# Nanobody side chains against a GntR family regulator

A surface that mixes charged, polar and greasy groups poses a chemical problem: a binder has to cover the hydrophobic parts while replacing the hydrogen bonds that the rest made with water. The target here, a GntR family transcriptional regulator from Alteromonadales, presented such a site, built mostly from helices. Nothing was measured in the lab, and every structure and outcome below was computed.

Target sequence: MSDAENLLLEKRLRVFLDKDHALRDIIGYLCQNYNVGDKIPSERDLDIEVGYSRTKVREALIRLDCFGYIDISHGKANRLLKSFKAVLE

Starting nanobody: QVQLQESGGGLVAAGGSLRLSCAASGSTRFISGMGWYRQAPGKERELVASINYAGRTDYADSVKGRFTISRDNAKNTVYLAMASLKPEDTAVYYCAAASNWGPASYILREEDFGYWGQGTQVTVSS

This is the structural model for those sequences.
């Protein structure tokens, strides 16, 4: 994905962060606690860690997968693909 | 990069109420929690109340049942409702913001607060 395409996705994700506090909090937690390439907690474990419902966590993870920040895989742990630091700035 | 603006302090009679507000601006997406600390003359700064990103609160024993911390939907403004005020509550009250993203159950500690306001004076007369 080109640098210009990545910048556009960052800007669009920021708009969602301003409107969806659960998404922002999940991103903040992932940003601090995991590095690019890391396995991240399952949605079940993540809902316990961040204190949001399974539904809120699932919606957030699906959105992050669509924006290319995580990889959701059947039968495997989800994985962090890109850093969130620029999105939070 | 985070600016904190306190308001609502002042002089109040014992038994009265005040509501402090603190608005954060700047790089606010990094704020994981906010809190209030106070310092009376000749004493060390002490926690009054804190609230993390998941809404978990912590209160000093001396204010439990009398003070309530809350935040608005934006999470960039925190409030301290103070009731049944006593002369012992007289102090400068500081707003503080943290960027430590622990689990939802994590209780913020003073060292987690990297951003501090200038303080607002609360004076409770007998």
């Amino acid at each position: 994905m080109s640098d210009a395409e990545n910048l556009l996705l960052e800007k669009r994700l920021r708009v969602f962060l301003d409107k969806d506090h659960a998404l922002r909090d999940i991103i903040g937690y992932l940003c601090q606690n995991y590095n690019v390439g890391d396995k991240i907690p399952s949605e079940r474990d993540l809902d316990i860690e961040v204190g949001y419902s399974r539904t809120k966590v699932r919606e957030a993870l699906i959105r992050l997968d669509c924006f290319g920040y995580i990889d959701i895989s059947h039968g495997k742990a989800n994985r962090l693909l890109k850093s969130f630091k620029a999105v939070l700035e | 990069q985070v600016q904190l603006q306190e308001s609502g302090g002042g002089l109040v009679a014992a038994g009265g109420s005040l509501r402090l507000s603190c608005a954060a601006s700047g790089s606010t997406r990094f704020i994981s929690g906010m809190g209030w600390y106070r310092q009376a003359p000749g004493k060390e700064r002490e926690l009054v109340a804190s609230i993390n990103y998941a809404g978990r609160t912590d209160y000093a024993d001396s204010v439990k049942g009398r003070f309530t911390i809350s935040r608005d939907n934006a999470k960039n403004t925190v409030y301290l409702a103070m009731a049944s005020l006593k002369p012992e509550d007289t102090a400068v009250y500081y707003c503080a913001a943290a960027s430590n993203w622990g689990p939802a159950s994590y209780i913020l500690r003073e060292e987690d607060f990297g951003y501090w306001g200038q303080g607002t004076q609360v004076t409770v007369s007998s």

In the starting model, the nanobody's CDR1 loop lay against target R14, D18, L88 and E89. CDR2 met target D25 and V50, the framework reached target H21, and CDR3 covered the helix around target Q32 as well as E49 and V50. Each round made substitutions in the baseline, the best nanobody up to then, and was compared with it.

## CDR3 near target Q32

In round 1, S99T was predicted to strengthen the interaction, and it entered the baseline. Serine and threonine both only grazed target Q32. Nearby, binder W101 gained packing against target Y29, while binder N100 lost its hydrogen bond to Q32. The branched threonine may have acted indirectly, by adjusting the shape of the loop.

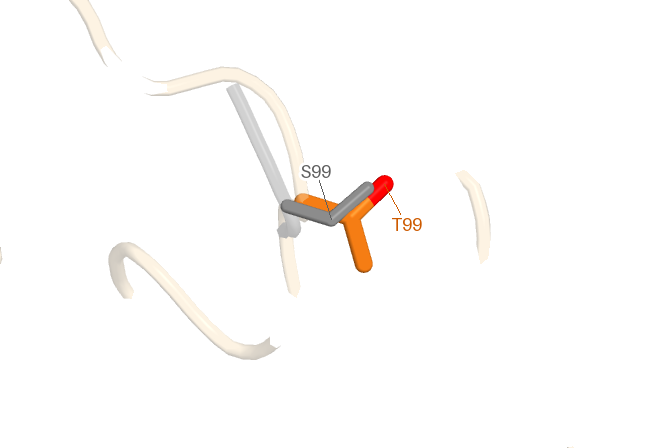
S99T, with the old side chain gray and the new one orange; target residues, blue in other close-ups, were too distant to draw. Dashes in these pictures mark polar contacts in a single prediction; the text goes by what most predictions agree on, which may be fewer bonds.

## CDR1 and the loops beside it

In round 2, the nanobody carrying F30N and Y53R was expected to bind less strongly. Asparagine kept the phenylalanine's contact with target L88 but lost E89. In CDR2, arginine stayed against target D25 and traded the tyrosine's packing on target V50 for hydrogen bonds to the E49 and V50 backbone. Binder R29 also came away from target R14, and binder N73 lost its backbone hydrogen bond to target H21. This round alone could not divide the blame.

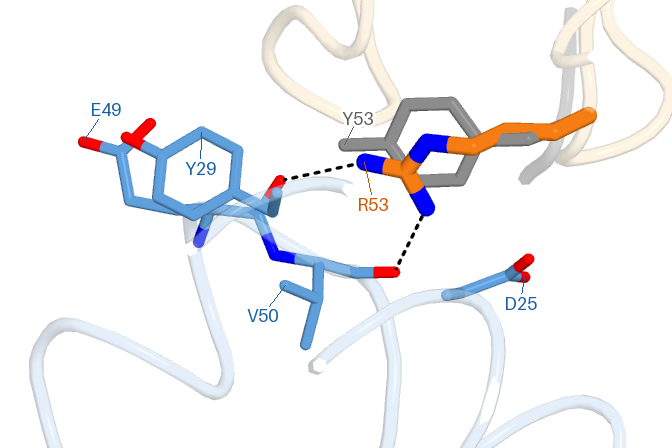
Y53R with target D25, Y29, E49 and V50.

Round 3's mutant, T28Q with P103K, was predicted to bind far less avidly than the baseline. Binder T28 had only brushed target R24, and binder P103 had brushed target Y29 and E49. The variant could not be placed reliably, and those faint contacts did not explain why. Losing proline's rigidity may have mattered, but neither substitution was tried alone.

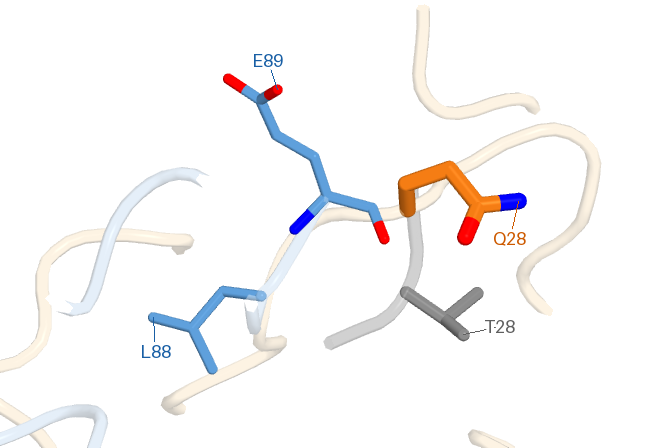
T28Q laid onto the baseline's pose, with target L88 and E89.

Round 4 combined R29M and N100S, and the computed consequence for complex formation was a large loss. Binder R29 had formed a salt bridge with target D18, hydrogen-bonded to the backbone of target E89 and lain against target L17, L88 and the like-charged R14. Binder N100 had scarcely reached target Q32. No dependable arrangement emerged for the variant. Methionine offered a long, greasy chain but none of arginine's charge or hydrogen-bond donors.

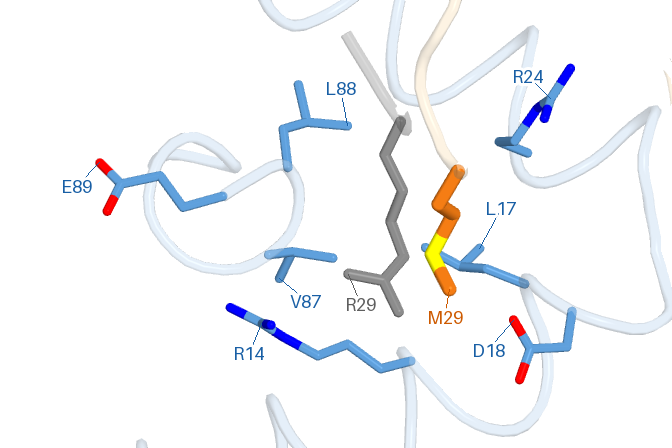
R29M with target R14, L17, D18, L88 and E89.

Round 5 tried R29L alone, and the prediction was far looser binding. Where arginine had anchored the loop, leucine left the model unable to settle on a pose. Changing this one position was therefore enough for a large loss, which suggested that hydrophobic bulk could not replace the polar bonds to target D18 and E89.

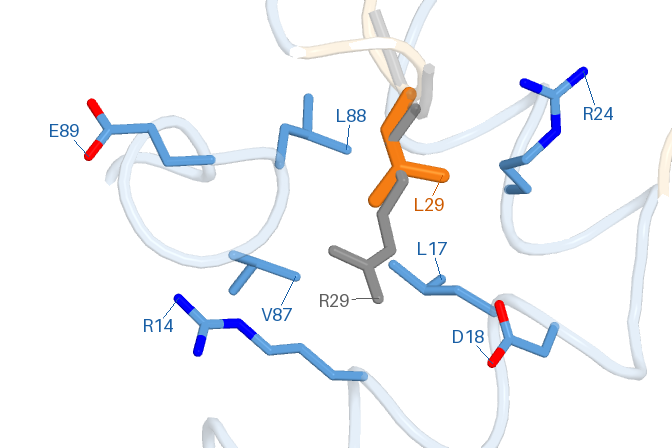
R29L with target R14, L17, D18, L88 and E89.

In round 6, R29Y with F30T greatly weakened the modelled interaction. The new tyrosine lay against target R14, L17, D18, R24 and L88 and hydrogen-bonded to D18, but the salt bridge and the bond to target E89 were gone. Threonine kept only a light touch on target L88, and binder N100 regained its hydrogen bond to target Q32. Given round 5, the missing arginine was the likelier cause.

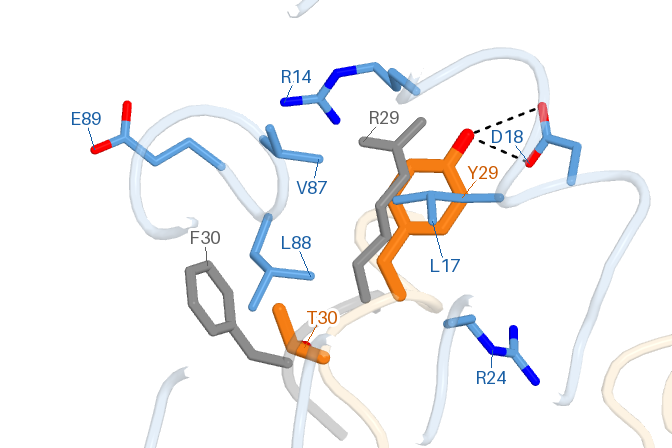
R29Y and F30T with target R14, L17, D18, R24, L88 and E89.

With F30L and W101V, in round 7, the nanobody was expected to bind much less strongly. Binder F30 had rested on target L88 and E89. Binder W101 had spread across target D25, G28, Y29 and Q32, its backbone hydrogen-bonded to Q32 and N33. The variant had no trustworthy placement. Valine was plausibly too small to cover the flat patch that a glycine leaves on a helix, although its effect was not isolated.

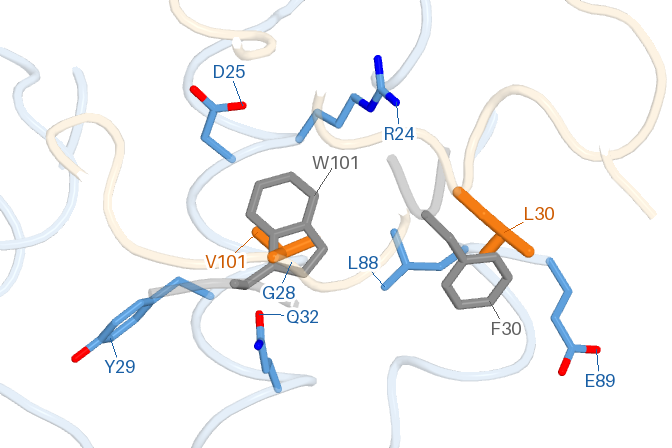
W101V and F30L with target D25, G28, Y29, Q32, L88 and E89.

The F30V mutant of round 8 was predicted to bind about as well as the baseline and was not kept. Valine held on to target L88 and gave up E89, while binder N100 recovered its hydrogen bond to target Q32. An aromatic ring thus seemed dispensable at binder position 30.

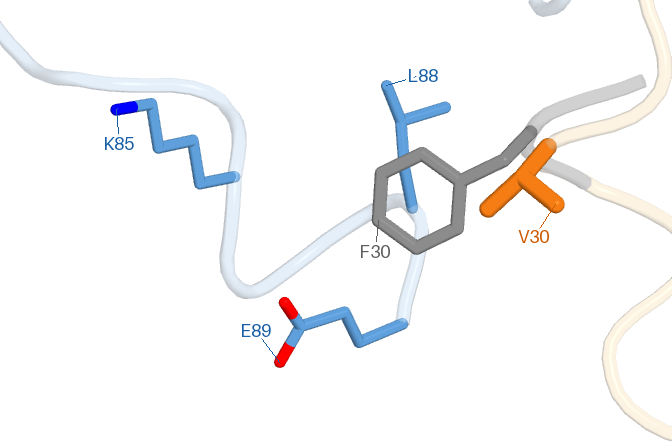
F30V with target K85, L88 and E89.

## The surface from target Q32 to V50

Round 9 made N100Y, with essentially no computed difference to complex formation, so the baseline stood. Tyrosine pressed against target Q32, which asparagine had hardly reached. Extra contact with this polar side chain apparently added little.

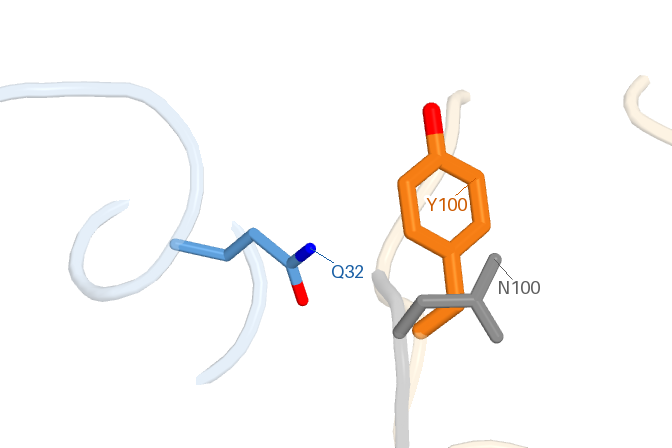
N100Y with target Q32.

Round 10 paired R29G with Y53F and came out far looser in the prediction, with no credible docked structure. Glycine removed the whole side chain that had engaged target D18 and its neighbours. Phenylalanine removed only the hydroxyl from a ring that had rested on target D25 and V50. The earlier results at binder position 29 pointed to the glycine, though Y53F was never tested separately.

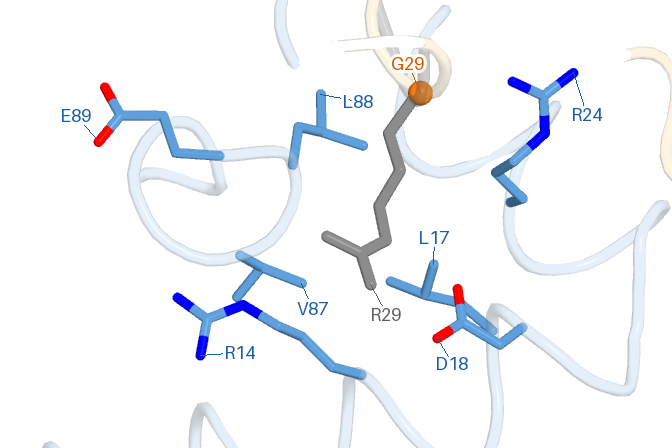
R29G laid onto the baseline's pose, with target R14, L17, D18, L88 and E89.

In round 11, Y53L with A104D was predicted to weaken the interaction sharply, and the binding geometry became uncertain. Both original residues had leaned on target V50, and binder A104 had shared a backbone-to-backbone hydrogen bond with target E49. Aspartate may have been repelled by that glutamate, or leucine may have covered target D25 and V50 less well than the ring did.

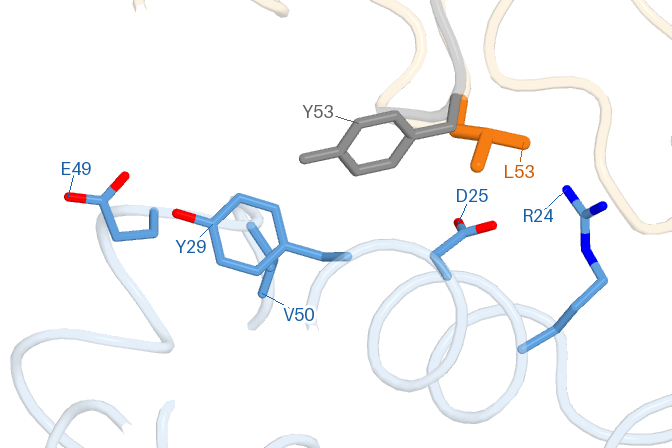
Y53L laid onto the baseline's pose, with target D25, Y29, E49 and V50.

## Around target D25

With W101Y, in round 12, the nanobody was expected to bind about as strongly as the baseline, which stayed unchanged. Tyrosine preserved the tryptophan's packing and backbone hydrogen bonds and added a hydrogen bond to target D25. Binder T99 gained a backbone hydrogen bond to target Q32. The new polar contacts may have offset the smaller ring.

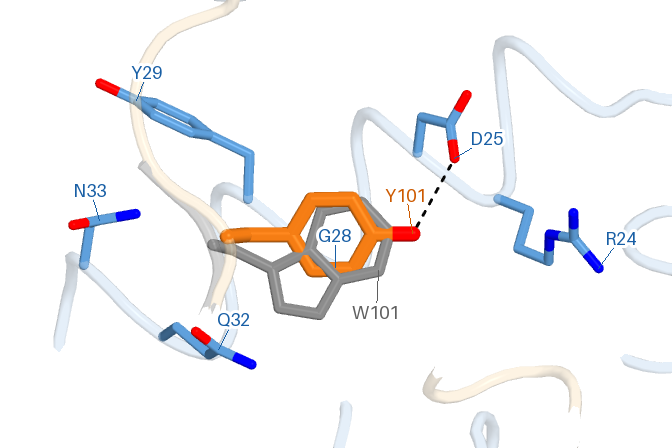
W101Y with target D25, G28, Y29, Q32 and N33.

The Y53R mutant of round 13 was predicted to bind less avidly. Arginine made a salt bridge with target D25 and hydrogen bonds to the backbone of target E49 and V50, but lost the tyrosine's packing against V50. Binder R29 lost its packing with target R14 and its bond to E89, and binder N73 its bond to target H21. An attractive local charge pair seemed to cost fit elsewhere, and this substitution could account for the decline in round 2.

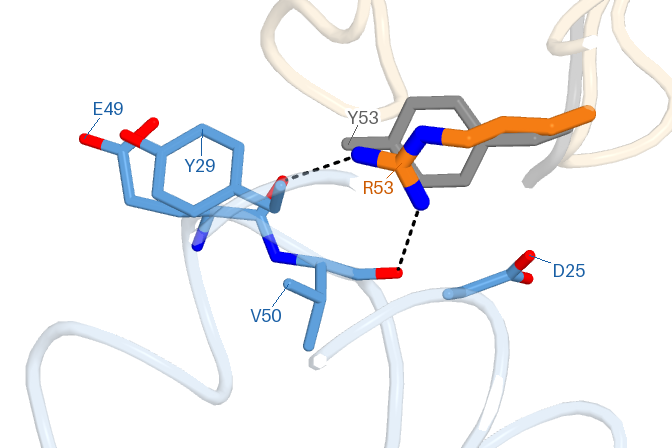
Y53R with target D25, Y29, E49 and V50.

Round 14 brought F30T and W101Y together for a computed gain in complex formation, and both entered the baseline. Tyrosine again bonded to target D25, and the backbone of binder T99 to target Q32. Threonine only skimmed target L88, where phenylalanine had covered L88 and E89. Since W101Y alone had been neutral, F30T appeared to help in its company, although the contacts did not show how.

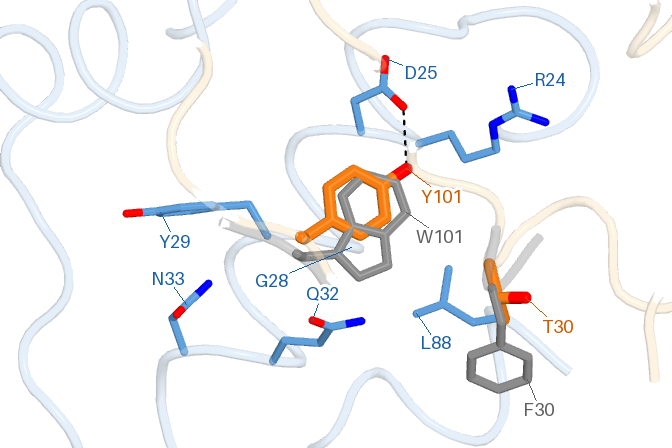
W101Y and F30T with target D25, G28, Y29, Q32, N33 and L88.

## The CDR3 edge of the interface

Round 15 introduced N100K, which was predicted to bind more tightly and was carried forward. Lysine, like asparagine, made only glancing contact with target Q32, so the contacts left the gain unexplained.

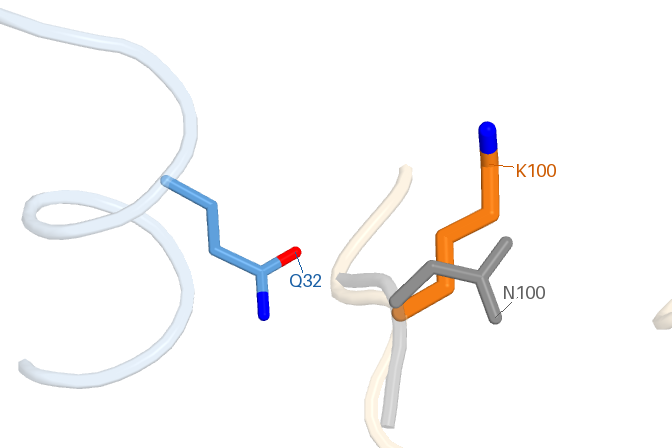
N100K with target Q32.

In round 16, T99Y greatly weakened the predicted interaction. Threonine had hydrogen-bonded to target Q32 through its backbone, whereas the tyrosine variant could not be positioned with confidence. As serine and threonine had both fitted here, the large ring may have distorted CDR3.

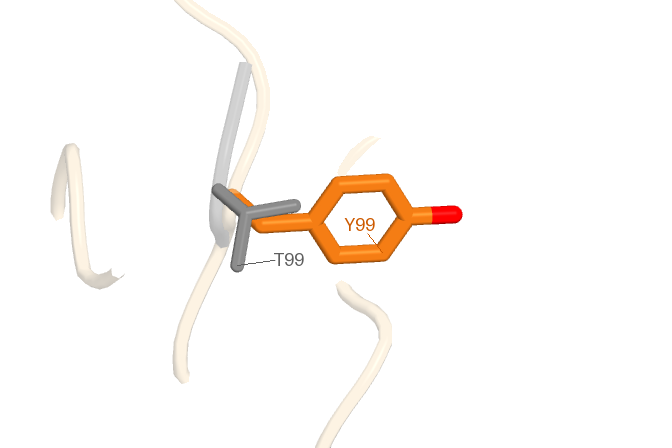
T99Y laid onto the baseline's pose, with no target residue near enough to draw.

## The whole interface

The best design was that of round 15, carrying F30T, S99T, N100K and W101Y. It ranked far above the start in the predictions, and its interface was modelled with moderate confidence.

Final nanobody: QVQLQESGGGLVAAGGSLRLSCAASGSTRTISGMGWYRQAPGKERELVASINYAGRTDYADSVKGRFTISRDNAKNTVYLAMASLKPEDTAVYYCAAATKYGPASYILREEDFGYWGQGTQVTVSS

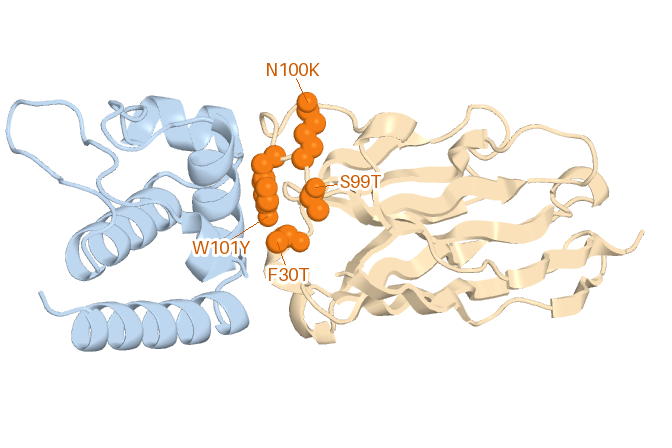
The final complex, with the target pale blue, the binder pale orange and the side chains that differ from the start as orange spheres.

The predictions favored an interface carried by binder positions 29, 53 and 101. Position 29 called for arginine, paired with target D18 and bonded to the E89 backbone. Tyrosine at 53 covered target D25 and V50. Position 101 suited an aromatic ring over target G28, with tyrosine also reaching D25. Backbone hydrogen bonds from binder N73, T99, Y101 and A104 supported these side chains.

At the binder's edges, the models favored threonine at 99, lysine at 100, and threonine at 30 when paired with Y101. They disfavored every tested variant lacking R29, along with arginine at 53 and a bulky ring at 99. The pairs T28Q with P103K, F30L with W101V, and Y53L with A104D were also best avoided, although their members were never judged singly.